Student: How does an antibody grip a site where acidic side chains, costly to pull out of water, lie beside a nonpolar loop? The target is pseudomurein-binding protein from Methanobacteriales, or possibly one domain of it.

Its sequence is: MESLTLEQYRKMVKKVLEFKRLNGDLPDYAVVDGCRIYKKEYIDMIERVNKFFLQMGRNPESVDILPLDDVPVVEKVLIH

The starting antibody Fv is: VH: QVQLQESGPGLVKPSQTLSLTCSFSGFSLSAKYVYVGWIRQPSGKGLEWLAYINFNDNKYYNPSLKSRLTISKDTSKNQVSLKITSVTAADTAVYFCARGLRTRLSYWGQGTLVTVSS VL: DIQMTQSTSSLSASVGDRVTITCRASQRIDFRLAWYQQKPGKAVKLLIYYASYLQSGVPSRFSGSGSGTDYTLTISSLQQEDFATYFCQQFNSNSSTFGQGTKLEIK

Structure prediction before any mutation:
Amino acid sequence: MESLTLEQYRKMVKKVLEFKRLNGDLPDYAVVDGCRIYKKEYIDMIERVNKFFLQMGRNPESVDILPLDDVPVVEKVLIH
Amino acid sequence: QVQLQESGPGLVKPSQTLSLTCSFSGFSLSAKYVYVGWIRQPSGKGLEWLAYINFNDNKYYNPSLKSRLTISKDTSKNQVSLKITSVTAADTAVYFCARGLRTRLSYWGQGTLVTVSS
Amino acid sequence: DIQMTQSTSSLSASVGDRVTITCRASQRIDFRLAWYQQKPGKAVKLLIYYASYLQSGVPSRFSGSGSGTDYTLTISSLQQEDFATYFCQQFNSNSSTFGQGTKLEIK
């Protein structure tokens, strides 16, 4: 899954906000329809949707998931 | 470190099938969001996208060339291949493979020249 | 299919100049655009992705902007190593197209 529909995006935001309400902090990731979306990714998505809304007066039809250029966790292999 | 190397025939006769291979190191073809693509550039001209294959084995082709293109991957060999059927002089170009994510191609090979000539 | 037009095929400039290269899409692409630099004998280099995100390792004098159909690459103070050909590329759902390129030459 490389983008969310607006419906999927709203599910993601709902899950993030519920987690924050229950736990006091943002989740490390959210799962939407089997897709894991990490914190840096969903924050970037929310920021882009908010900018779109301020510019256009409406929400986008879809929201791209943009993986930021970080070292993947699996590349930090601990050998022991 | 990510490295890409194109391999091709150098010279191909008109009407034959052009076969290209891209060999990779430093990443998995199954990594989330990864795309591998083929781009070509005729001498003195611009870049033309040919095809992508992604981590889920979804294949995307330039619509103007789709009937002649086949992209495939071999995860065990860490390779992506492109075939172009029924070649003509218009297919003479430098062929690049590139790896990245859908909206960005962050790693490119050096390119391999393919000449179509009798 | 979406066509990408770089209206200027060649541009002359001097070291230290502010340079702007433009790219226009035939329909809305909503930030789904990348900028690349090509020099003879070197691998193509990604500069900007998603219209305005600077690729890691690219100097901050490069920036991207635009929306809808109209996008620009800006080099704020041109350096000797910046003389090259610049391409824009769009992605939509299942396809991609490049602009024809803008060659940046020494004045």
């Amino acid at each position: 899954m490389e983008s969310l529909t607006l419906e999927q995006y709203r599910k993601m935001v709902k899950k993030v906000l519920e987690f924050k309400r229950l736990n006091g902090d943002l989740p490390d990731y959210a799962v939407v329809d089997g897709c894991r979306i990490y914190k840096k990714e969903y924050i970037d998505m929310i920021e882009r949707v908010n900018k779109f809304f301020l510019q256009m007066g409406r929400n986008p039809e879809s929201v791209d998931i943009l993986p930021l250029d970080d070292v993947p966790v699996v590349e930090k292999v601990l050998i022991h | 470190q990510v490295q890409l190397q194109e391999s091709g025939p150098g010279l191909v006769k008109p009407s034959q099938t052009l076969s290209l291979t891209c060999s990779f190191s430093g990443f998995s073809l199954s990594a989330k969001y990864v795309y591998v693509g083929w781009i070509r550039q005729p001498s003195g001209k611009g870049l033309e996208w040919l095809a992508y294959i992604n981590f889920n084995d979804n294949k995307y082709y330039n619509p103007s060339l789709k009937s002649r293109l086949t992209i495939s991957k071999d995860t065990s060999k860490n390779q992506v291949s492109l075939k172009i059927t029924s070649v003509t002089a218009a297919d003479t170009a430098v062929y690049f493979c590139a790896r990245g994510l859908r909206t960005r191609l962050s790693y490119w090979g050096q390119g391999t020249l393919v000449t179509v000539s009798s | 299919d979406i066509q990408m037009t770089q209206s200027t095929s060649s541009l002359s400039a001097s070291v230290g100049d502010r340079v702007t290269i433009t790219c226009r899409a035939s329909q809305r692409i909503d930030f789904r655009l990348a900028w690349y630099q090509q020099k003879p004998g070197k691998a193509v280099k990604l500069l900007i992705y998603y219209a305005s995100y600077l690729q890691s390792g690219v100097p901050s004098r490069f920036s991207g902007s635009g929306s809808g159909t109209d996008y620009t690459l800006t080099i704020s103070s041109l350096q000797q190593e910046d003389f090259a050909t610049y391409f824009c590329q769009q992605f939509n759902s299942n396809s991609s197209t490049f602009g024809q390129g803008t060659k940046l030459e020494i004045k």

Tutor: It has to offer those charges partners while covering the nonpolar surface. All structures and binding outcomes here are computed predictions, not measurements. Numbering runs sequentially along each chain; binder residues are marked heavy or light, and the rest are the target's.

Student: Light R28 grazes M56, while light Y53 rests against D44 and hydrogen-bonds to it. Is light R28H/Y53F a good idea or a bad one?

Tutor: Bad; predicted binding drops sharply, and no reliable pose emerges. Phenylalanine lacks the hydroxyl to bond with D44, a plausible cause, though either edit could be responsible.

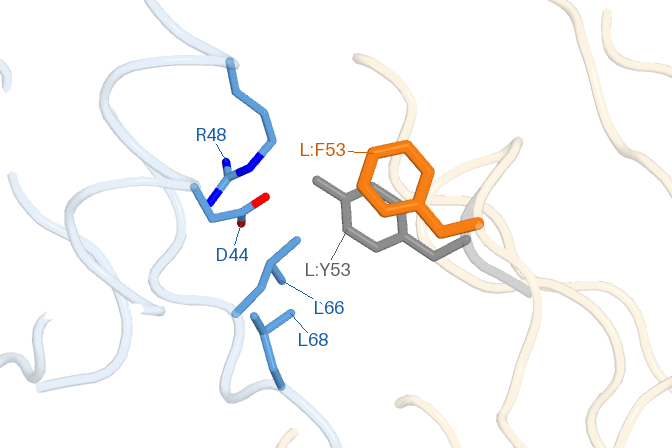
Light Y53F is overlaid on the earlier pose near D44, R48 and L66, with the old side chain gray, the new one orange and target residues blue. Only one of the repeated predictions is pictured each time, with dashes for its possible hydrogen bonds; the description keeps to bonds found in a majority of the models.

Student: Heavy R102 forms a salt bridge with D64, and light Y49 brushes L68. Does heavy R102N/light Y49M give the target a stronger partner?

Tutor: No, a much weaker one is predicted, with its placement uncertain. Neutral asparagine cannot keep the salt bridge, but the framework edit may matter too.

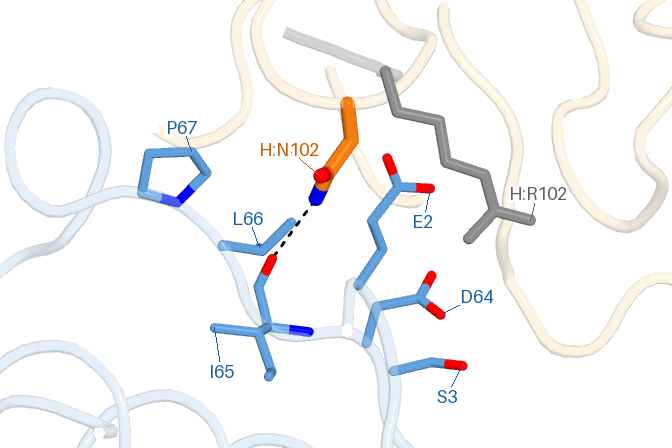
Heavy R102N is shown with target E2, D64 and P67.

Student: Heavy Y35 lies against E2 and hydrogen-bonds to it. Does heavy Y35E qualify as an improvement?

Tutor: It doesn't; computed binding falls steeply. There is no dependable structure, but a carboxylate replacing a hydrogen-bond donor probably repels E2.

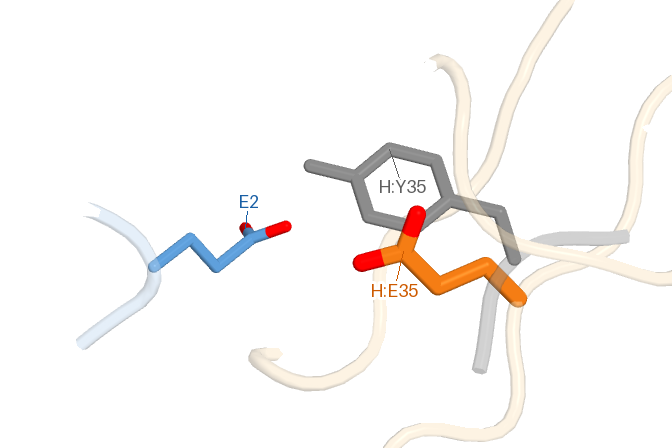
Heavy Y35E is overlaid on the earlier pose beside target E2.

Student: Heavy Y33 contacts E2, I65 and P67. Light Y50 contacts R48, D64 and L66, hydrogen-bonding to D64, and light S56 has no regular partner. Does heavy Y33M/light Y50Q/light S56R tighten or loosen binding?

Tutor: It loosens it greatly, by the look of the prediction, leaving no clear pose. Losing two aromatic rings may remove too much packing surface.

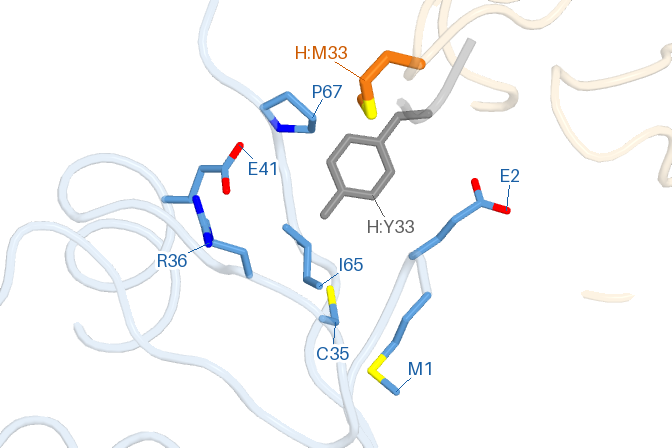
Heavy Y33M is overlaid on the earlier pose near E2, I65 and P67.

Student: Light R32 also forms a salt bridge with D64. Is light R32Y a help or a hindrance?

Tutor: A major predicted hindrance. The new contacts are unresolved, but this lone edit suggests that D64 needs a positive partner here, which tyrosine cannot supply.

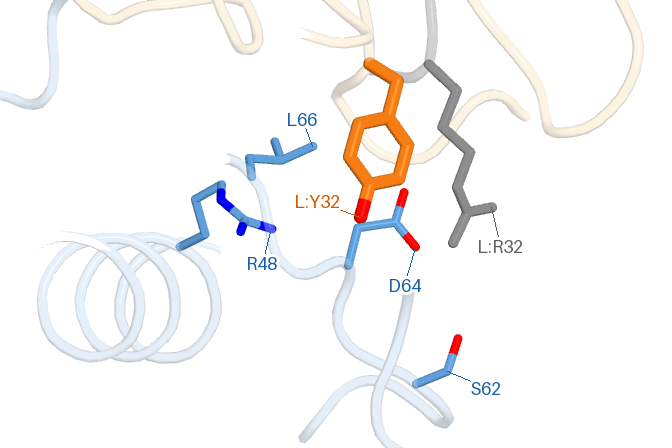
Light R32Y is shown with target R48, S62 and D64.

Student: Heavy K32 only skims C35 and R36. How does heavy K32R alter the interaction?

Tutor: The modelled interaction is enhanced, making this the best design so far. The arginine forms a salt bridge with E41, lies against Y38 and hydrogen-bonds to the R36 backbone. Since the charge is unchanged, the gain probably comes from its longer reach and flat guanidinium group, which donates hydrogen bonds in several directions.

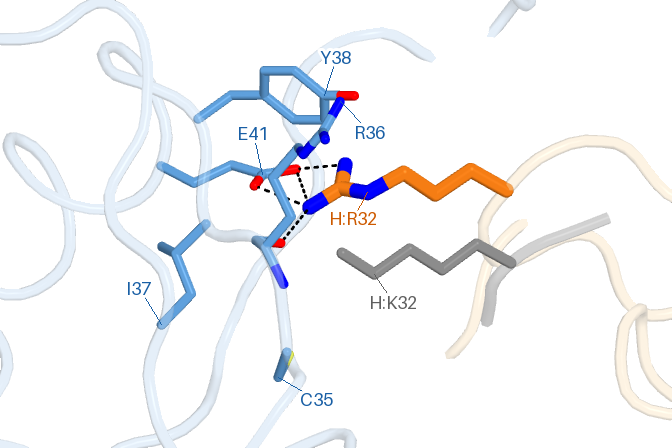
Heavy K32R is shown with target R36, Y38 and E41.

Student: From there, heavy R32Y/light Y50Q replaces that arginine and the tyrosine over R48, D64 and L66. Good idea or bad?

Tutor: Bad; expected binding plunges, and the pose is undetermined. The E41 salt bridge and an aromatic ring go together, so I cannot divide the blame.

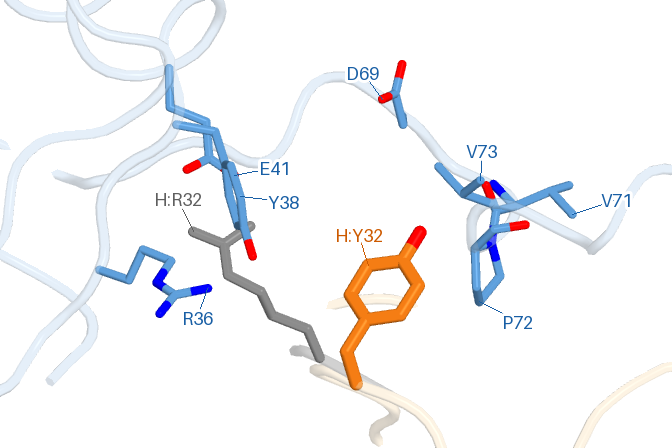
Heavy R32Y is overlaid on the earlier pose near R36, Y38 and E41.

Student: Heavy R102 now pairs with both E2 and D64 and bonds to the E2 backbone, while light Q55 hydrogen-bonds to D70. Does heavy R102S/light Q55D make a stronger partner?

Tutor: Yes, a stronger one in the prediction, and both edits carry forward. The serine sits against P67, and the aspartate has no lasting contact. Elsewhere, heavy L101 gains contact with D69 and light Y53 bonds to R48. Those adjustments may offset the lost salt bridges, but the contacts don't clearly explain the gain.

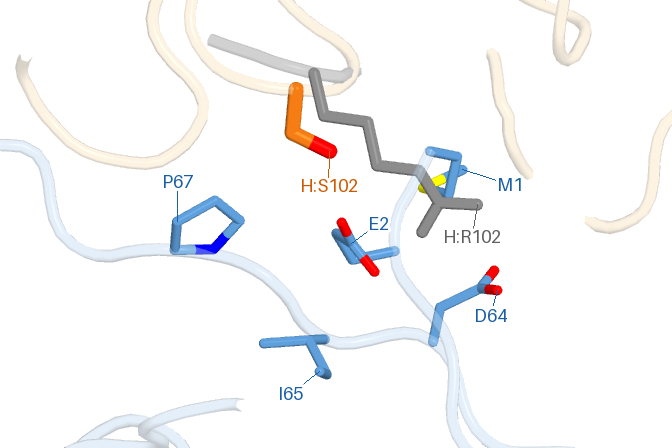
Heavy R102S is shown with target E2, D64 and P67.

Student: Heavy R32 holds R36, Y38 and E41, heavy L101 covers P67 and D69, and light Y50 bonds to D64. Does heavy R32Y/heavy L101F/light Y50R qualify as an improvement?

Tutor: It doesn't; predicted binding goes far down, with no trustworthy pose. An arginine near D64 sounds attractive, but target R48 is also close and might repel it. Either heavy edit could hurt as well.

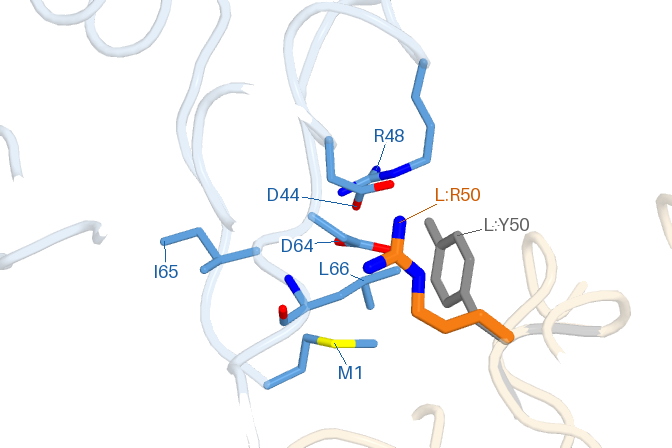
Light Y50R is overlaid on the earlier pose near R48, D64 and L66.

Student: Heavy Y33 leans on E2 and P67, and heavy R104 hydrogen-bonds to the P67 backbone. With heavy Y33R/R104Y, is binding tightened or loosened?

Tutor: Much loosened, as modelled, and no convincing arrangement appears. Both old residues meet P67, so the hold on that loop may suffer twice.

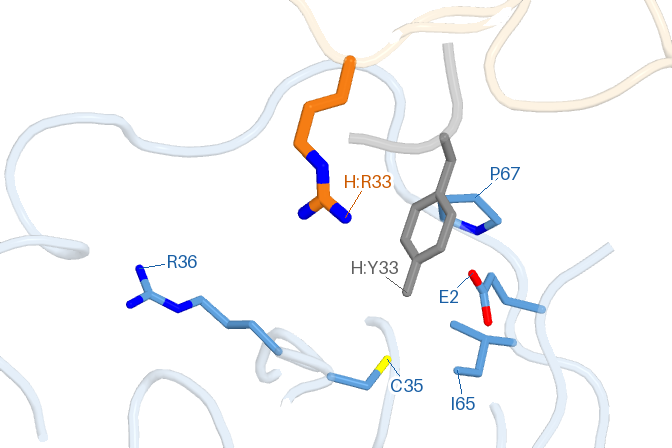
Heavy Y33R is overlaid on the earlier pose near E2, R36 and P67.

Student: Light Y53 hydrogen-bonds to D44 and R48 and presses against D44 and L66. What is your verdict on light Y53L?

Tutor: A large hindrance to computed binding. Leucine merely grazes L66, and heavy R32 loses its R36 backbone bond, although heavy Y33 picks up I65. This charged helix face seems to need tyrosine's reach and hydroxyl, and leucine offers neither.

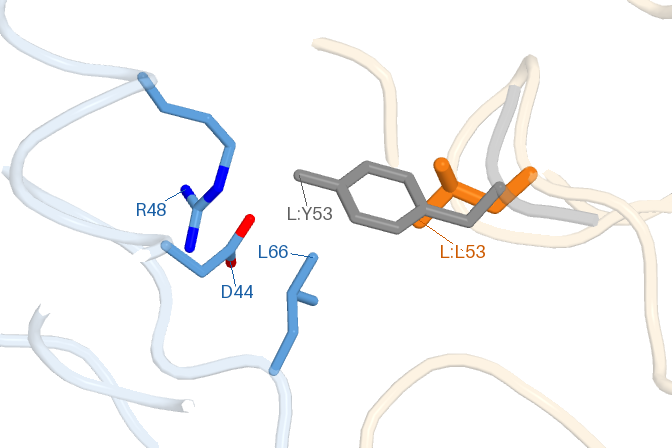
Light Y53L is shown with target D44, R48 and L66.

Student: Heavy Y33 meets E2 and P67, heavy Y107 brushes D69, and light Y50 spans R48, D64 and L66. How does heavy Y33H/heavy Y107F/light Y50N alter the interaction?

Tutor: The predicted interaction is greatly diminished, with no settled pose. Histidine and asparagine can hydrogen-bond, but may be too short to replace these tyrosines.

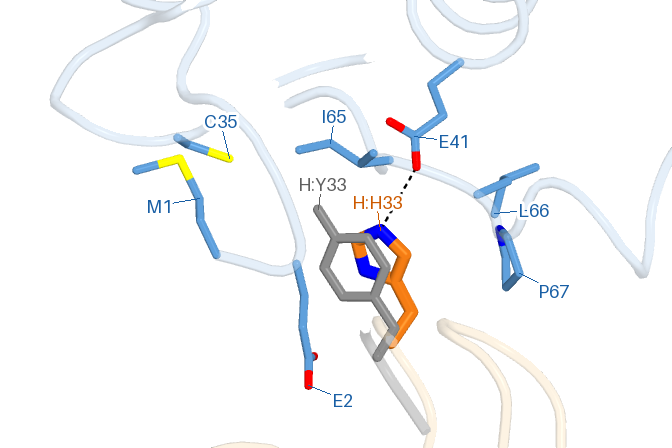
Heavy Y33H is shown with target E2, I65 and P67.

Student: Heavy R99 forms a salt bridge with D69, heavy L101 covers P67 and D69, and heavy R104 bonds to the P67 backbone. Is heavy R99S/L101T/R104Y a good idea?

Tutor: A bad one; modelled binding drops heavily, and the binder cannot be placed reliably. Removing two positive charges and some nonpolar surface probably suits this acidic, partly greasy loop poorly.

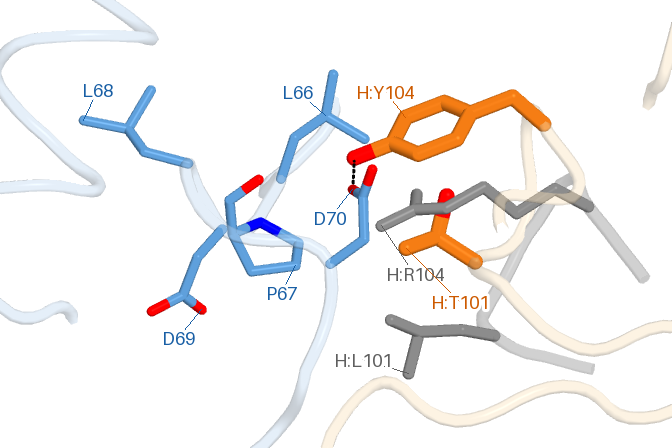
Heavy L101T/R104Y is shown with target P67, L68 and D69.

Student: Heavy F55 has no consistent contact, heavy S102 touches P67, and heavy T103 touches M1. Does heavy F55Y/S102R/T103L make a stronger partner than the best design so far?

Tutor: Yes, a stronger one is predicted, and all three edits are kept. The pose shifts, and the restored arginine again bridges E2 and D64 and bonds to the E2 backbone. Heavy Y35 regains its E2 hydrogen bond, heavy Y55 skims M1 and E2, and heavy L103 skims D64 and L66. Charge pairing may contribute, but this step isolates no edit, and an earlier gain came with that arginine removed.

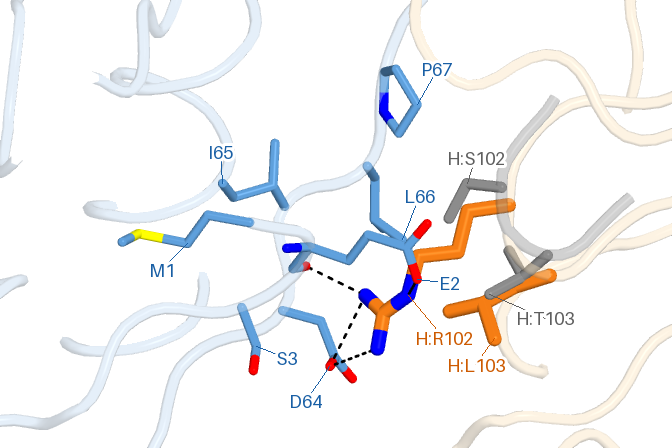
Heavy S102R/T103L is shown with target E2, D64 and L66.

Student: Heavy R32 still engages R36, Y38 and E41, and light Y50 still covers R48, D64 and L66. Does heavy R32N/light Y50Q qualify as an improvement?

Tutor: It doesn't; expected binding goes down. The binder adopts a different pose, with the asparagine against L66 and the glutamine just reaching R36. The old pair may therefore help set its orientation.

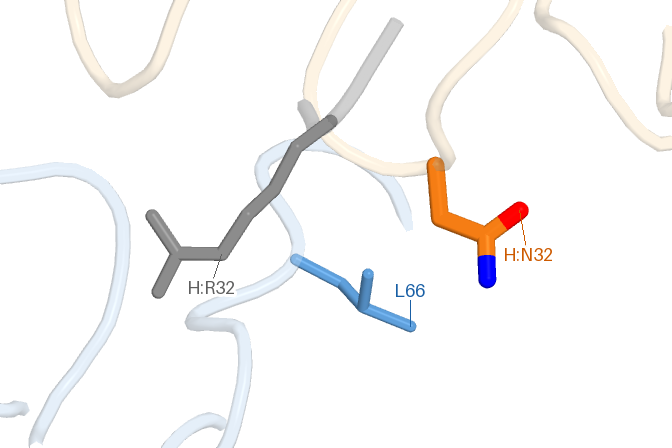
Heavy R32N is shown by target L66, with the old binder overlaid on the new pose.

Student: Heavy Y33 now bonds to the M1 backbone besides touching E2 and P67. Heavy L101 covers P67 and D69, and light N92 has no stable partner. Does heavy Y33R/heavy L101I/light N92G tighten or loosen binding?

Tutor: It loosens it severely in the prediction. Heavy R33 bonds to the R36 backbone and pairs with E41, while heavy R32 loses that salt bridge and heavy Y35 its E2 bond. The isoleucine keeps only P67, the glycine makes no lasting contact, and heavy L103 settles against L66. The new arginine seems to take over its neighbor's partner while abandoning the tyrosine's.

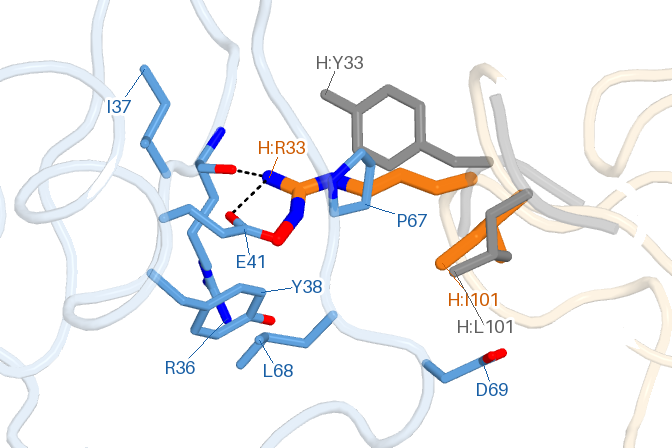
Heavy Y33R/L101I is shown with target R36, E41, P67 and D69.

Student: Heavy R102 bridges E2 and D64, and heavy Y107 grazes D69. Is heavy R102K/Y107H a help or a hindrance?

Tutor: A serious predicted hindrance. Lysine bonds to the E2 and I65 backbones and touches P67, but forms neither salt bridge; histidine still grazes D69. Heavy R32 also loses Y38, and heavy Y35 its E2 bond. Lysine's compact charged tip may be unable to span both acids, though the histidine could share the blame.

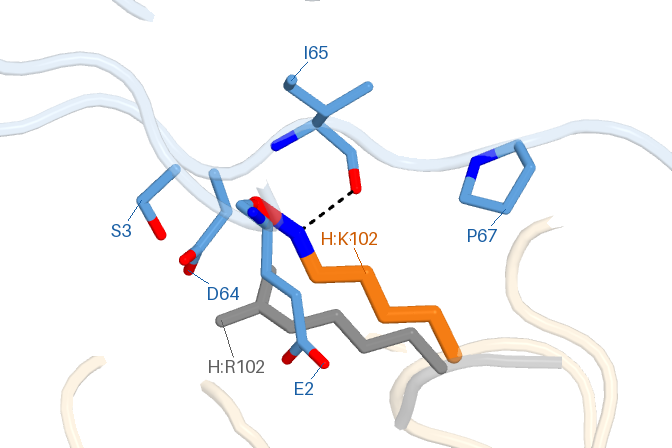
Heavy R102K is shown with target E2, D64 and I65.

Student: Heavy R32 pairs with E41, heavy R102 with E2 and D64, and heavy R104 bonds to the P67 backbone. How does heavy R32K/R102E/R104Y alter the interaction?

Tutor: The computed interaction is sharply diminished, without a credible pose. Glutamate between two acids is probably repelled, and the lysine undoes an earlier gain, but the three effects cannot be separated.

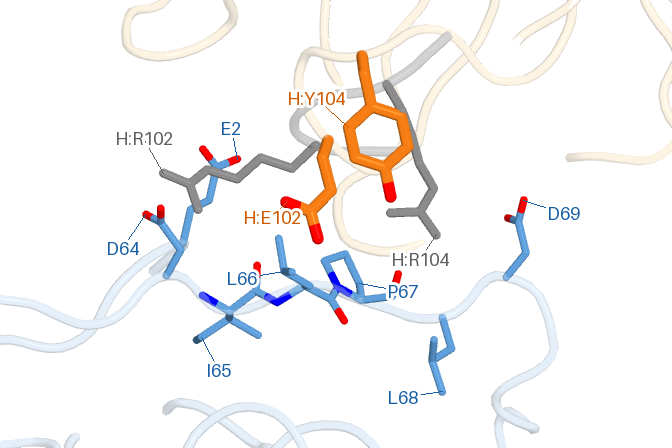
Heavy R102E/R104Y is overlaid on the earlier pose near E2, D64 and P67.

Student: Which design comes out best overall?

Tutor: The one carrying heavy K32R/F55Y/T103L and light Q55D, with heavy R102 back in place. It is predicted to bind far better than the start, with moderate confidence in its interface.

Its sequence is: VH: QVQLQESGPGLVKPSQTLSLTCSFSGFSLSARYVYVGWIRQPSGKGLEWLAYINYNDNKYYNPSLKSRLTISKDTSKNQVSLKITSVTAADTAVYFCARGLRLRLSYWGQGTLVTVSS VL: DIQMTQSTSSLSASVGDRVTITCRASQRIDFRLAWYQQKPGKAVKLLIYYASYLDSGVPSRFSGSGSGTDYTLTISSLQQEDFATYFCQQFNSNSSTFGQGTKLEIK

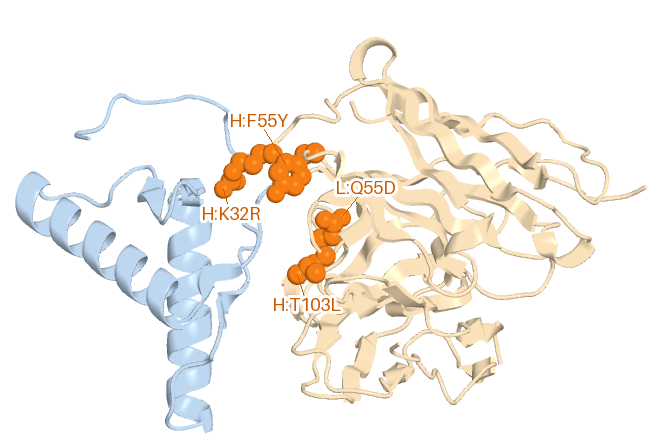
The whole final complex shows the target in pale blue, the binder in pale orange and side chains that differ from the start as orange spheres.

Student: So what does this target want from a binder?

Tutor: The predictions favor arginines and tyrosines placed against its acids. Single edits give the clearest evidence: arginine at heavy 32 for E41, Y38 and the R36 backbone, arginine at light 32 for D64, tyrosine at heavy 35 for E2, and tyrosine at light 53 for D44 and R48.

Combined edits suggest, less directly, keeping heavy Y33, heavy L101 and light Y50 over the nonpolar stretch at L66 and P67, heavy R99 by D69, and heavy R104 on the P67 backbone. Heavy R102 links E2 and D64 in the best design, although serine there also appears in an improved variant.

The predictions disfavor an acid facing E2, smaller replacements for the interface tyrosines, and treating lysine as equivalent to arginine. Nor do they reward positive charge indiscriminately: an arginine seems most useful where it reaches an acid without displacing a well-packed ring or a neighbor's salt bridge.